Engineer: The target is the damage-inducible protein DinB from Bacillaceae: MDHKLGYHLWATDKLLDHLDSLEDSVFHAEIQSVFPSIERTLYHQYEVDALWFSRLRKQERPLEVDRFSTASECKKYFQKLHREIAEWEYEGGDILYQTSDGEAFENATEEILYHIVNHGTYHRGNISAMLWQLGEKGVSTDYIYYVREKEERENES
The starting minibinder is: SEKLRKKQITIDFLDEAIRRVSASKSPYAPRLVRFLKVARRYASRTTDLIGMAYALRIIKNELIKYGFYGLIPLIEDVLEELK

The predicted pose of the binder on its target:
């Protein structure tokens, strides 16, 4: 798996595991922000991830839901998405895709991977701030912890 | 050879689609022509058959949406060749 994609999936999974350990009232709490709750923020990330993963895989992928009832359900939908992209092999080159406006763009696969990671990091930051406002602890998803964990697994094999 | 043949079939379709859509009076033609031209350039630079098929499936949906039905048998033939 591409190293940047591996980080994005790991960081998303860590956050989802944390949210699953909390009351669903936290997941749905209304906050005056760009997105009105943690749930709405994660659904936005899910939409964007599903779209970019479909472009990387060069396969259409309709969305199955328009919201998440619980953090556990949210986790299950992301896990399915992560299993689907885990089969994807990086080939380099460019990807042609269509935006919602109907316009065609062609971008290097590497730039798409950076976008996915950057977008996910942005919204995990927003969610961390929301958790703090609700009196909850966040979870660290710093890139360096992923690197350290990956090195530890490689040394054990 | 086989990849080059499939690439050429794809390019030939895109050139014909550009010609027919450009000649159309449809208000959607300018945007669709821009899409087709981007796809044509992509097809000329790649040997990725899966990527070409993906682009053509997007184009097929656009042709249906905007009523360019005469091109549908042609694009379906190309998609079959790319399998």
């Amino acid at each position: 798996m591409d190293h940047k994609l591996g980080y994005h999936l790991w960081a998303t999974d860590k956050l989802l595991d944390h949210l699953d350990s909390l009351e669903d009232s936290v997941f749905h709490a209304e906050i005056q922000s760009v997105f009105p709750s943690i749930e709405r923020t994660l659904y936005h990330q899910y939409e964007v991830d599903a779209l970019w993963f479909s472009r990387l895989r060069k396969q259409e992928r309709p969305l199955e839901v328009d919201r998440f009832s619980t953090a556990s359900e949210c986790k299950k939908y992301f896990q399915k998405l992560h299993r689907e992209i885990a089969e994807w092999e990086y080939e380099g080159g460019d990807i042609l895709y269509q935006t919602s406006d109907g316009e065609a763009f062609e971008n290097a696969t590497e730039e798409i991977l950076y976008h996915i990671v950057n977008h996910g990091t942005y919204h995990r930051g927003n969610i961390s701030a929301m958790l703090w406002q609700l009196g909850e602890k966040g979870v660290s998803t710093d890139y360096i912890y992923y690197v350290r964990e990956k090195e530890e697994r490689e040394n054990e094999s | 050879s086989e990849k080059l043949r499939k690439k050429q079939i794809t390019i030939d379709f895109l050139d014909e689609a550009i010609r027919r859509v450009s000649a159309s009076k449809s208000p959607y033609a300018p945007r669709l022509v821009r899409f087709l031209k981007v796809a044509r350039r992509y097809a000329s630079r790649t040997t990725d058959l899966i990527g070409m098929a993906y682009a053509l499936r997007i184009i097929k949906n656009e042709l249906i949406k905007y009523g360019f039905y005469g091109l549908i048998p042609l694009i379906e033939d190309v998609l079959e060749e790319l399998k």

Analyst: All structures and binding outcomes here are computed predictions, not measurements.

Engineer: The first round is I50A, in the binder's third helix, where Ile50 rests against the target's Lys58. Does it compromise predicted binding?

Analyst: No, it matches the start, which remains the parent, meaning the best design so far. Ala50 only grazes Lys58, and binder Arg31 loses contact with target Glu103. The isoleucine's bulk seems dispensable.

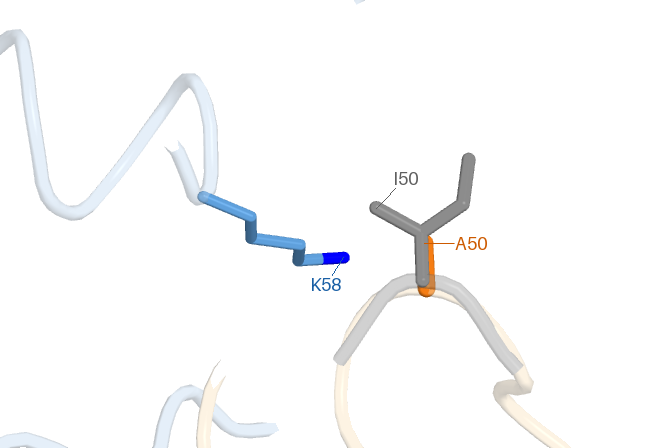
I50A beside target Lys58, with the old side chain gray, the new one orange and target residues blue. Throughout, dashed lines are the polar contacts of just the one model drawn; only those that persist from model to model count as bonds in the text.

Engineer: In the binder's second helix, Arg31 hydrogen-bonds to the target's Asp101 backbone and touches Gly102 and Glu103, while Phe35 lies against target Leu96, Gln98, Glu103 and Ala104. Is R31T with F35E likely to strengthen binding?

Analyst: No, it probably weakens it greatly, and no reliable bound arrangement emerges. Putting a charge against nonpolar Leu96 and Ala104 may be costly, though either substitution could contribute.

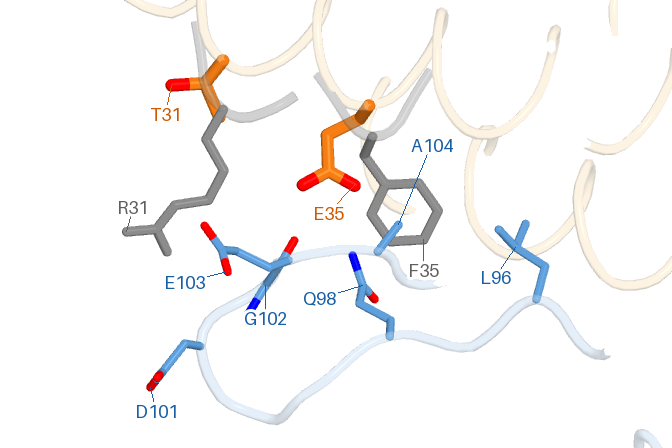
R31T and F35E with target Leu96, Gln98 and Asp101 through Ala104.

Engineer: At those same positions, is predicted binding better after R31L and F35D, or not?

Analyst: Not. It's far worse, with no dependable placement of the binder. Again an acid replaces the ring and the arginine is lost, so the causes remain entangled.

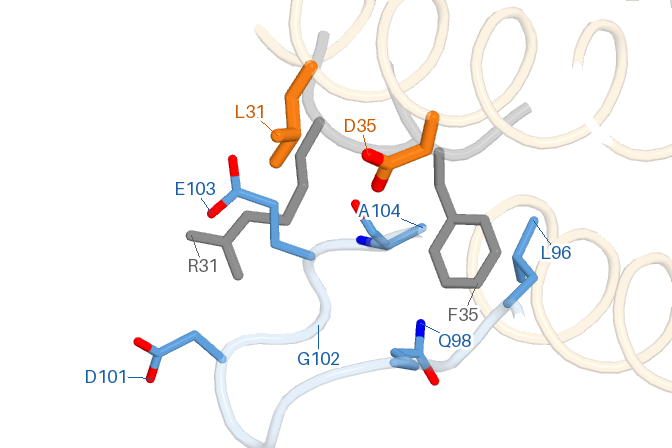
R31L and F35D with target Leu96, Gln98 and Asp101 through Ala104.

Engineer: A23E changes a first-helix alanine with no steady target contact, and F35L replaces that same ring. Could they weaken the interaction?

Analyst: Unlikely; it is predicted to stay similar, so the parent stands. Glu23 makes no steady contact either, and Leu35 just brushes target Gln98 and Ala104. Binder Ile58 gains target Tyr97, while binder Arg31 slips off Gly102 and Glu103. Nonpolar character may matter more at 35 than aromaticity.

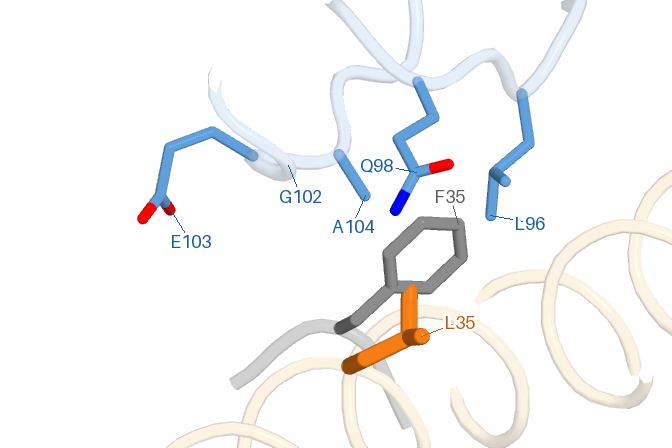
F35L with target Leu96, Gln98 and Ala104.

Engineer: In the third helix, Tyr54 lies against target Arg55, Lys58 and Gln59, and Asn61 hydrogen-bonds to target Glu60. Do Y54D and N61Y compromise binding relative to the parent?

Analyst: Yes, severely in the prediction, which settles on no clear complex. A short aspartate probably cannot cover the surface that tyrosine does, but N61Y may also hurt.

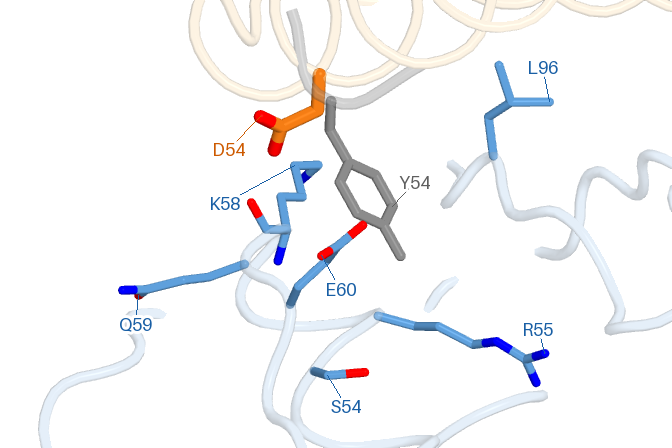
Y54D with target Arg55, Lys58, Gln59 and Glu60.

Engineer: Y54E replaces that tyrosine too, and V38R changes a second-helix valine touching target Leu96 and Ala104. Is the pair likely to strengthen binding?

Analyst: No, a large loss is predicted, and the binder's placement is uncertain. Arginine may crowd a nonpolar patch, while glutamate lacks the ring's broad face.

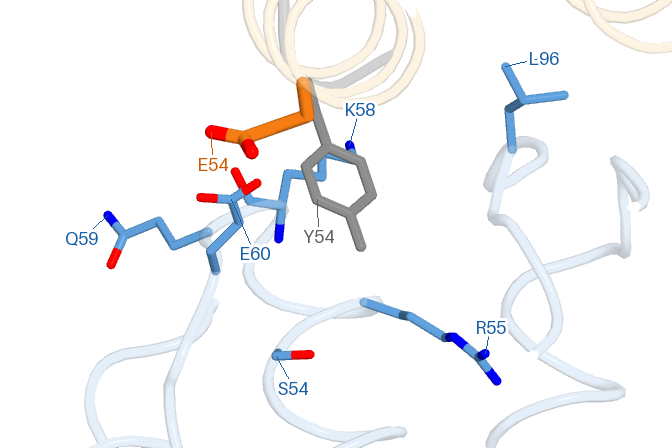
Y54E laid onto the parent's pose, near target Arg55, Lys58 and Gln59.

Engineer: Leu74, in the binder's fourth helix, has no steady target contact. Is predicted binding better after L74E, or not?

Analyst: Not better; essentially unchanged. Glu74 also finds no steady partner, which may explain the tolerance, although binder Arg31 loses target Glu103 and binder Asn61 loses its bond to Glu60.

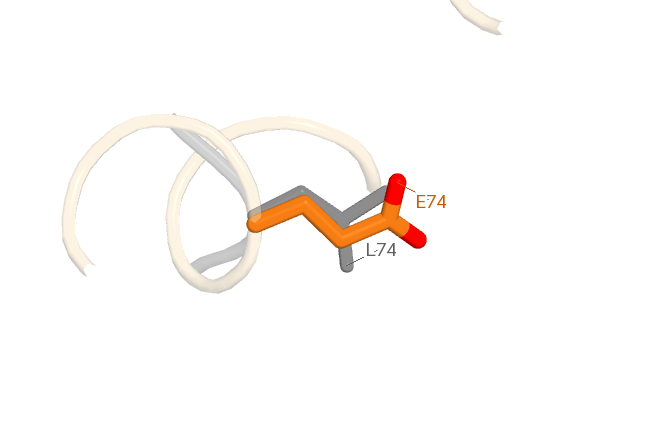
L74E, with no target residue close enough to draw.

Engineer: F35Q replaces the ring over target Leu96 and Ala104, and E62H changes a third-helix glutamate that hydrogen-bonds to target Gln98. Could they weaken the interaction?

Analyst: Yes, they are expected to weaken it sharply, leaving no trustworthy complex. Glutamine is uncharged, so polarity alone may be unwelcome at 35, though His62 clouds that inference.

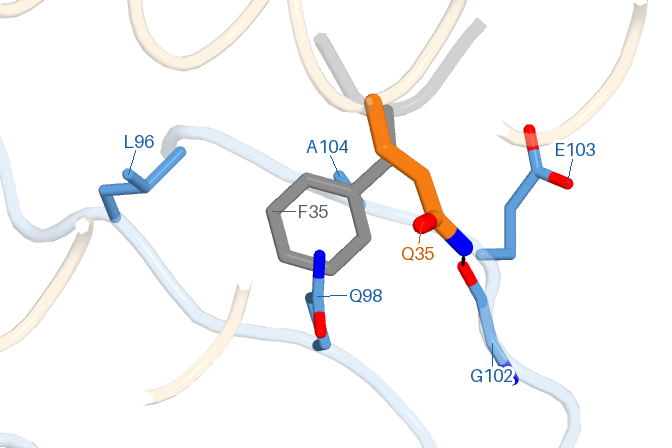
F35Q with target Leu96, Gln98 and Ala104.

Engineer: Back at binder Ile50, against target Lys58, does I50M compromise predicted binding?

Analyst: No, it matches the parent. Met50 only skims Lys58, and binder Arg31 again loses Glu103. With both alanine and methionine tolerated, this position appears to contribute little.

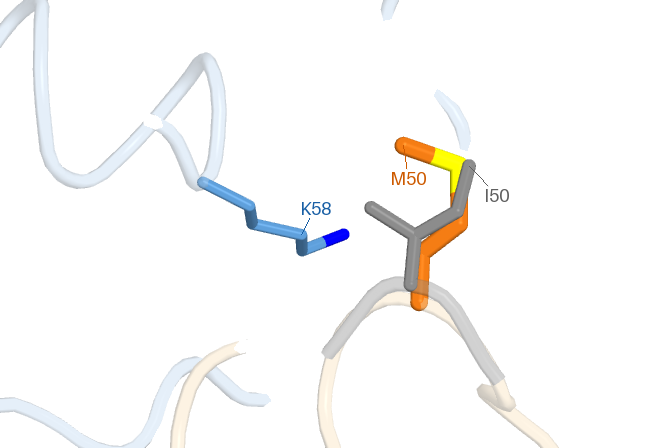
I50M beside target Lys58.

Engineer: Binder Arg31 contacts target Asp101 through Glu103, and binder Glu62 bonds to target Gln98. Is R31K with E62M likely to strengthen binding?

Analyst: No, it is predicted to be neutral, so the parent is still the starting design. Lys31 keeps only the Asp101 backbone bond, and Met62 lightly touches target Gln98 and Gly102. The glutamate's hydrogen bond looks expendable.

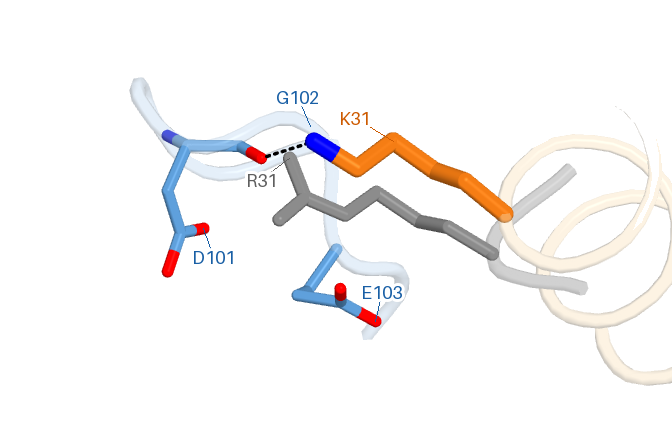
R31K with target Asp101, Gly102 and Glu103.

Engineer: Second-helix Ala39 grazes target Leu96, and third-helix Gly51 grazes target Lys58. Is predicted binding better after A39Y and G51W, or not?

Analyst: Not. It's much worse, with no convincing docked arrangement. These small residues may permit a close approach that one or both large rings obstruct.

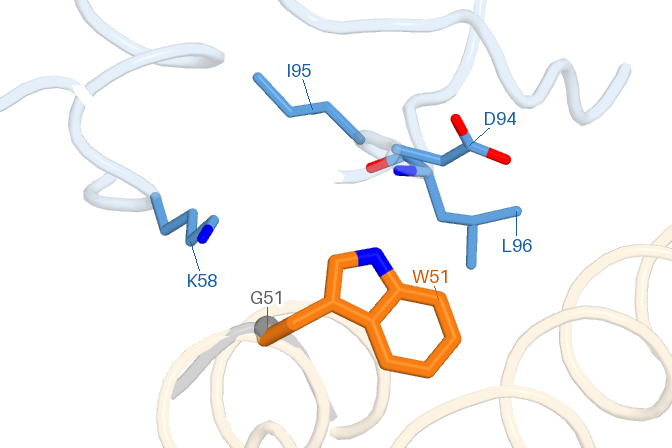
G51W laid onto the parent's pose, near target Lys58, Asp94, Ile95 and Leu96.

Engineer: Y54L alone replaces the tyrosine lying along target Arg55, Lys58 and Gln59. Could it weaken the interaction?

Analyst: Yes, a steep drop is predicted, and the binder cannot be placed reliably. This isolates Tyr54 as important. Since leucine fares poorly, as do the variants carrying acids here, the site probably needs tyrosine's flat ring, its hydroxyl or both.

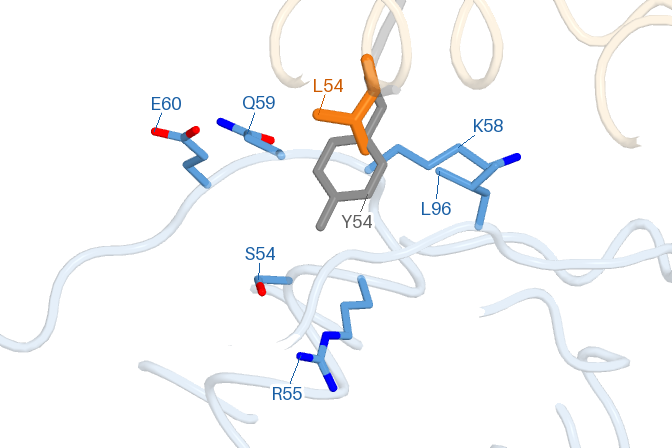
Y54L with target Arg55, Lys58 and Gln59.

Engineer: Second-helix Tyr42 touches target Leu96 and Glu106, and third-helix Ala55 just reaches Leu96. Do Y42N and A55D compromise binding relative to the parent?

Analyst: No, they are a predicted improvement, and this becomes the parent. Asn42 hydrogen-bonds to the target's Asp94 backbone, while Asp55 forms a salt bridge with target Lys58 and rests against Leu96. The binder shifts: its Arg31 leaves Gly102 and Glu103 and bonds to the target's Ala104 backbone, its Arg34 switches salt bridges from Glu103 to Glu106, and its Phe35 gains target Phe105. Charge pairing with Lys58 plausibly helps, but neither substitution is tested alone.

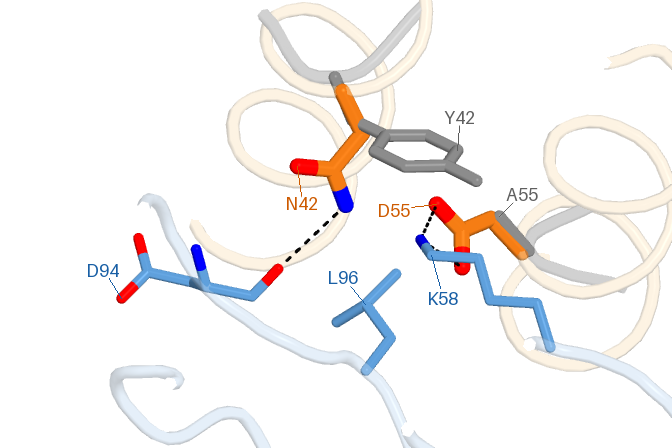
Y42N and A55D with target Lys58, Asp94 and Leu96, the old binder laid onto the new pose.

Engineer: Binder Glu62 now sits against target Ala104. Is E62M likely to strengthen binding?

Analyst: Yes, a gain is predicted, and it is carried forward. Met62 keeps the Ala104 contact, though binder Val38 loses target Asp94. Methionine probably suits alanine's methyl group better than a carboxylate does. Its earlier neutral showing comes with R31K and a different pose, where the glutamate has a hydrogen bond to lose.

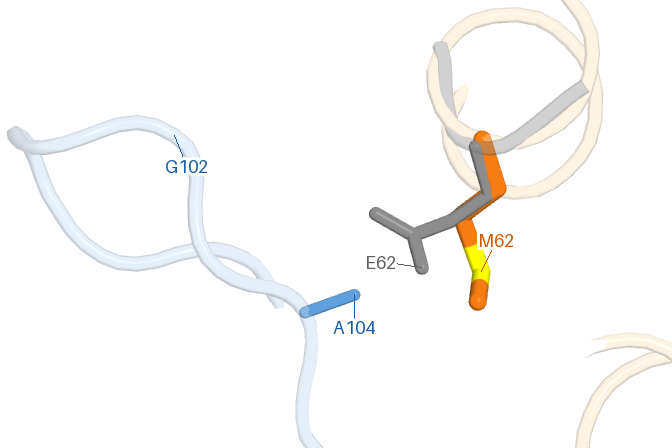
E62M with target Gly102 and Ala104.

Engineer: Binder Phe35 now covers target Leu96, Ala104, Phe105 and Glu106, and binder Asn42 bonds to the Asp94 backbone. Is predicted binding better after F35L and N42F, or not?

Analyst: Better, yes, and both join the parent. Leu35 retains Leu96 and Ala104, and Phe42 leans on target Lys58. Binder Val38 regains Asp94, and binder Ile59 reaches Leu96. Nonpolar packing around Leu96 and the lysine's hydrocarbon stem may outweigh the lost bond, although the credit cannot be divided.

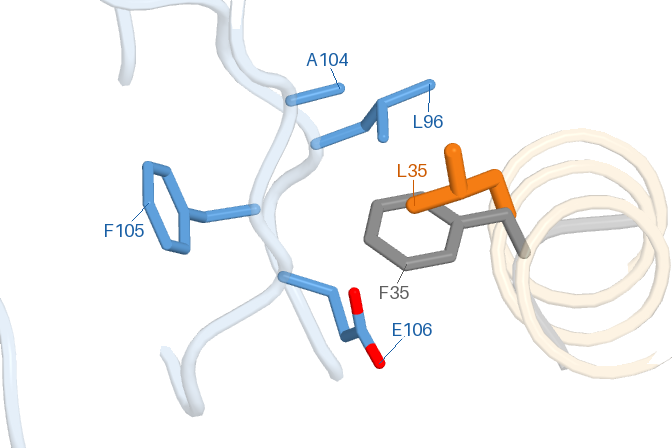
F35L with target Leu96, Ala104, Phe105 and Glu106.

Engineer: Binder Asp55 touches target Leu96 and pairs with Lys58, while binder Met62 meets Ala104. Could D55N and M62Y weaken the interaction?

Analyst: Yes, they are predicted to weaken it greatly, so the parent stays. Asn55 keeps the packing but loses the salt bridge. Tyr62 touches Ala104 and bonds to the target backbone there and at Gly102. Binder Phe42 gains target Glu91, and binder Arg45 bonds to the Gly92 backbone. The lost charge pair may outweigh these additions, or tyrosine may fit poorly.

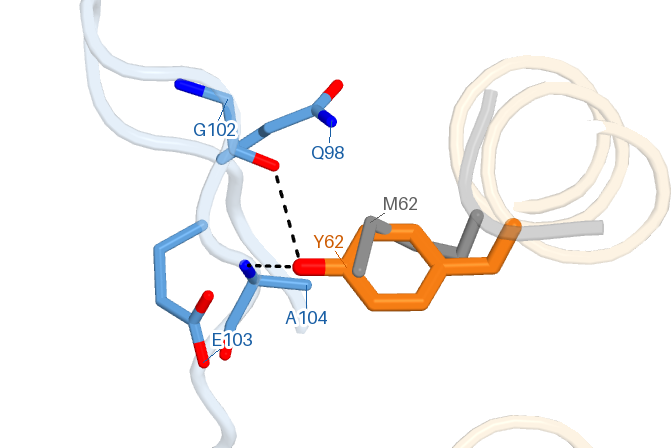
M62Y with target Gln98, Gly102, Glu103 and Ala104.

Engineer: In the third helix, Gly51 grazes target Lys58, and Ile58 lies on target Leu96, Tyr97 and Gln98. Do G51Q and I58F compromise predicted binding?

Analyst: Yes, heavily, and neither is kept. Gln51 bonds to the target's Arg57 backbone and touches Lys58, while Phe58 adds target Ala104. Despite further new contacts elsewhere, binder Leu35 trades Leu96 and Ala104 for Glu106, and binder Asp55 loses Leu96. The extra bulk may pry apart the central packing.

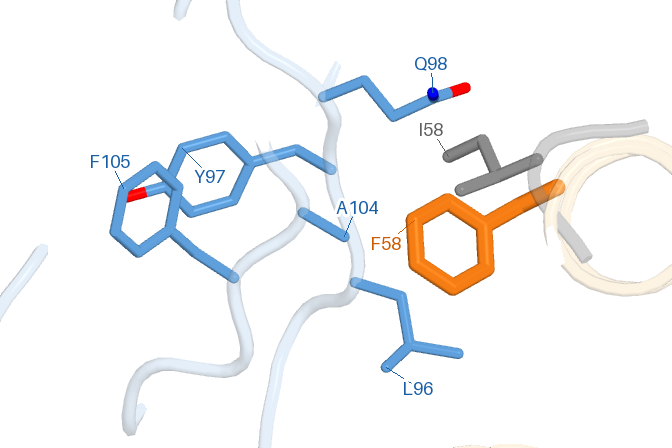
I58F with target Leu96, Tyr97, Gln98, Ala104 and Phe105.

Engineer: Which design is best overall?

Analyst: The one carrying F35L, Y42F, A55D and E62M relative to the start. It is predicted to bind far better, with a confidently modelled interface: SEKLRKKQITIDFLDEAIRRVSASKSPYAPRLVRLLKVARRFASRTTDLIGMAYDLRIIKNMLIKYGFYGLIPLIEDVLEELK

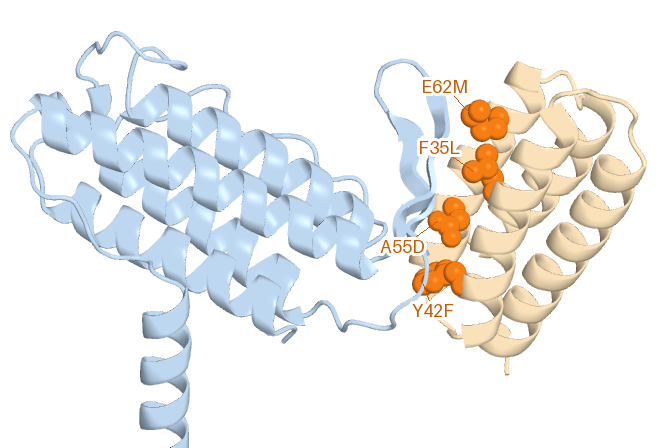
The final complex, with the target pale blue, the binder pale orange and side chains that differ from the start as orange spheres.

Engineer: What does this target want from a binder?

Analyst: The predictions favor nonpolar cover over the target's strand residues Leu96 and Ala104, supplied by binder Leu35, Val38, Ile58, Ile59 and Met62. Around target Lys58, they favor tyrosine at binder position 54, a negative charge at 55 and, alongside Leu35, phenylalanine at 42. Tyr54 and Met62 have support from single substitutions; the other preferences are inferred from pairs or contacts.

Polar contacts complete the modelled interface: binder Arg31 with the target's Ala104 backbone, Arg34 with target Glu106, Asn61 with target Gln98, and Lys65 with target Glu103. Binder positions 23, 50 and 74 appear tolerant, at least in the starting design.

The predictions disfavor replacing Tyr54 and, with the caution due to paired substitutions, polar residues at 35, arginine at 38, removing the charge at 55, and added bulk at 39, 51, 58 or 62. Extra hydrogen bonds do not appear to compensate when the packing over Leu96 or the salt bridge to Lys58 is lost.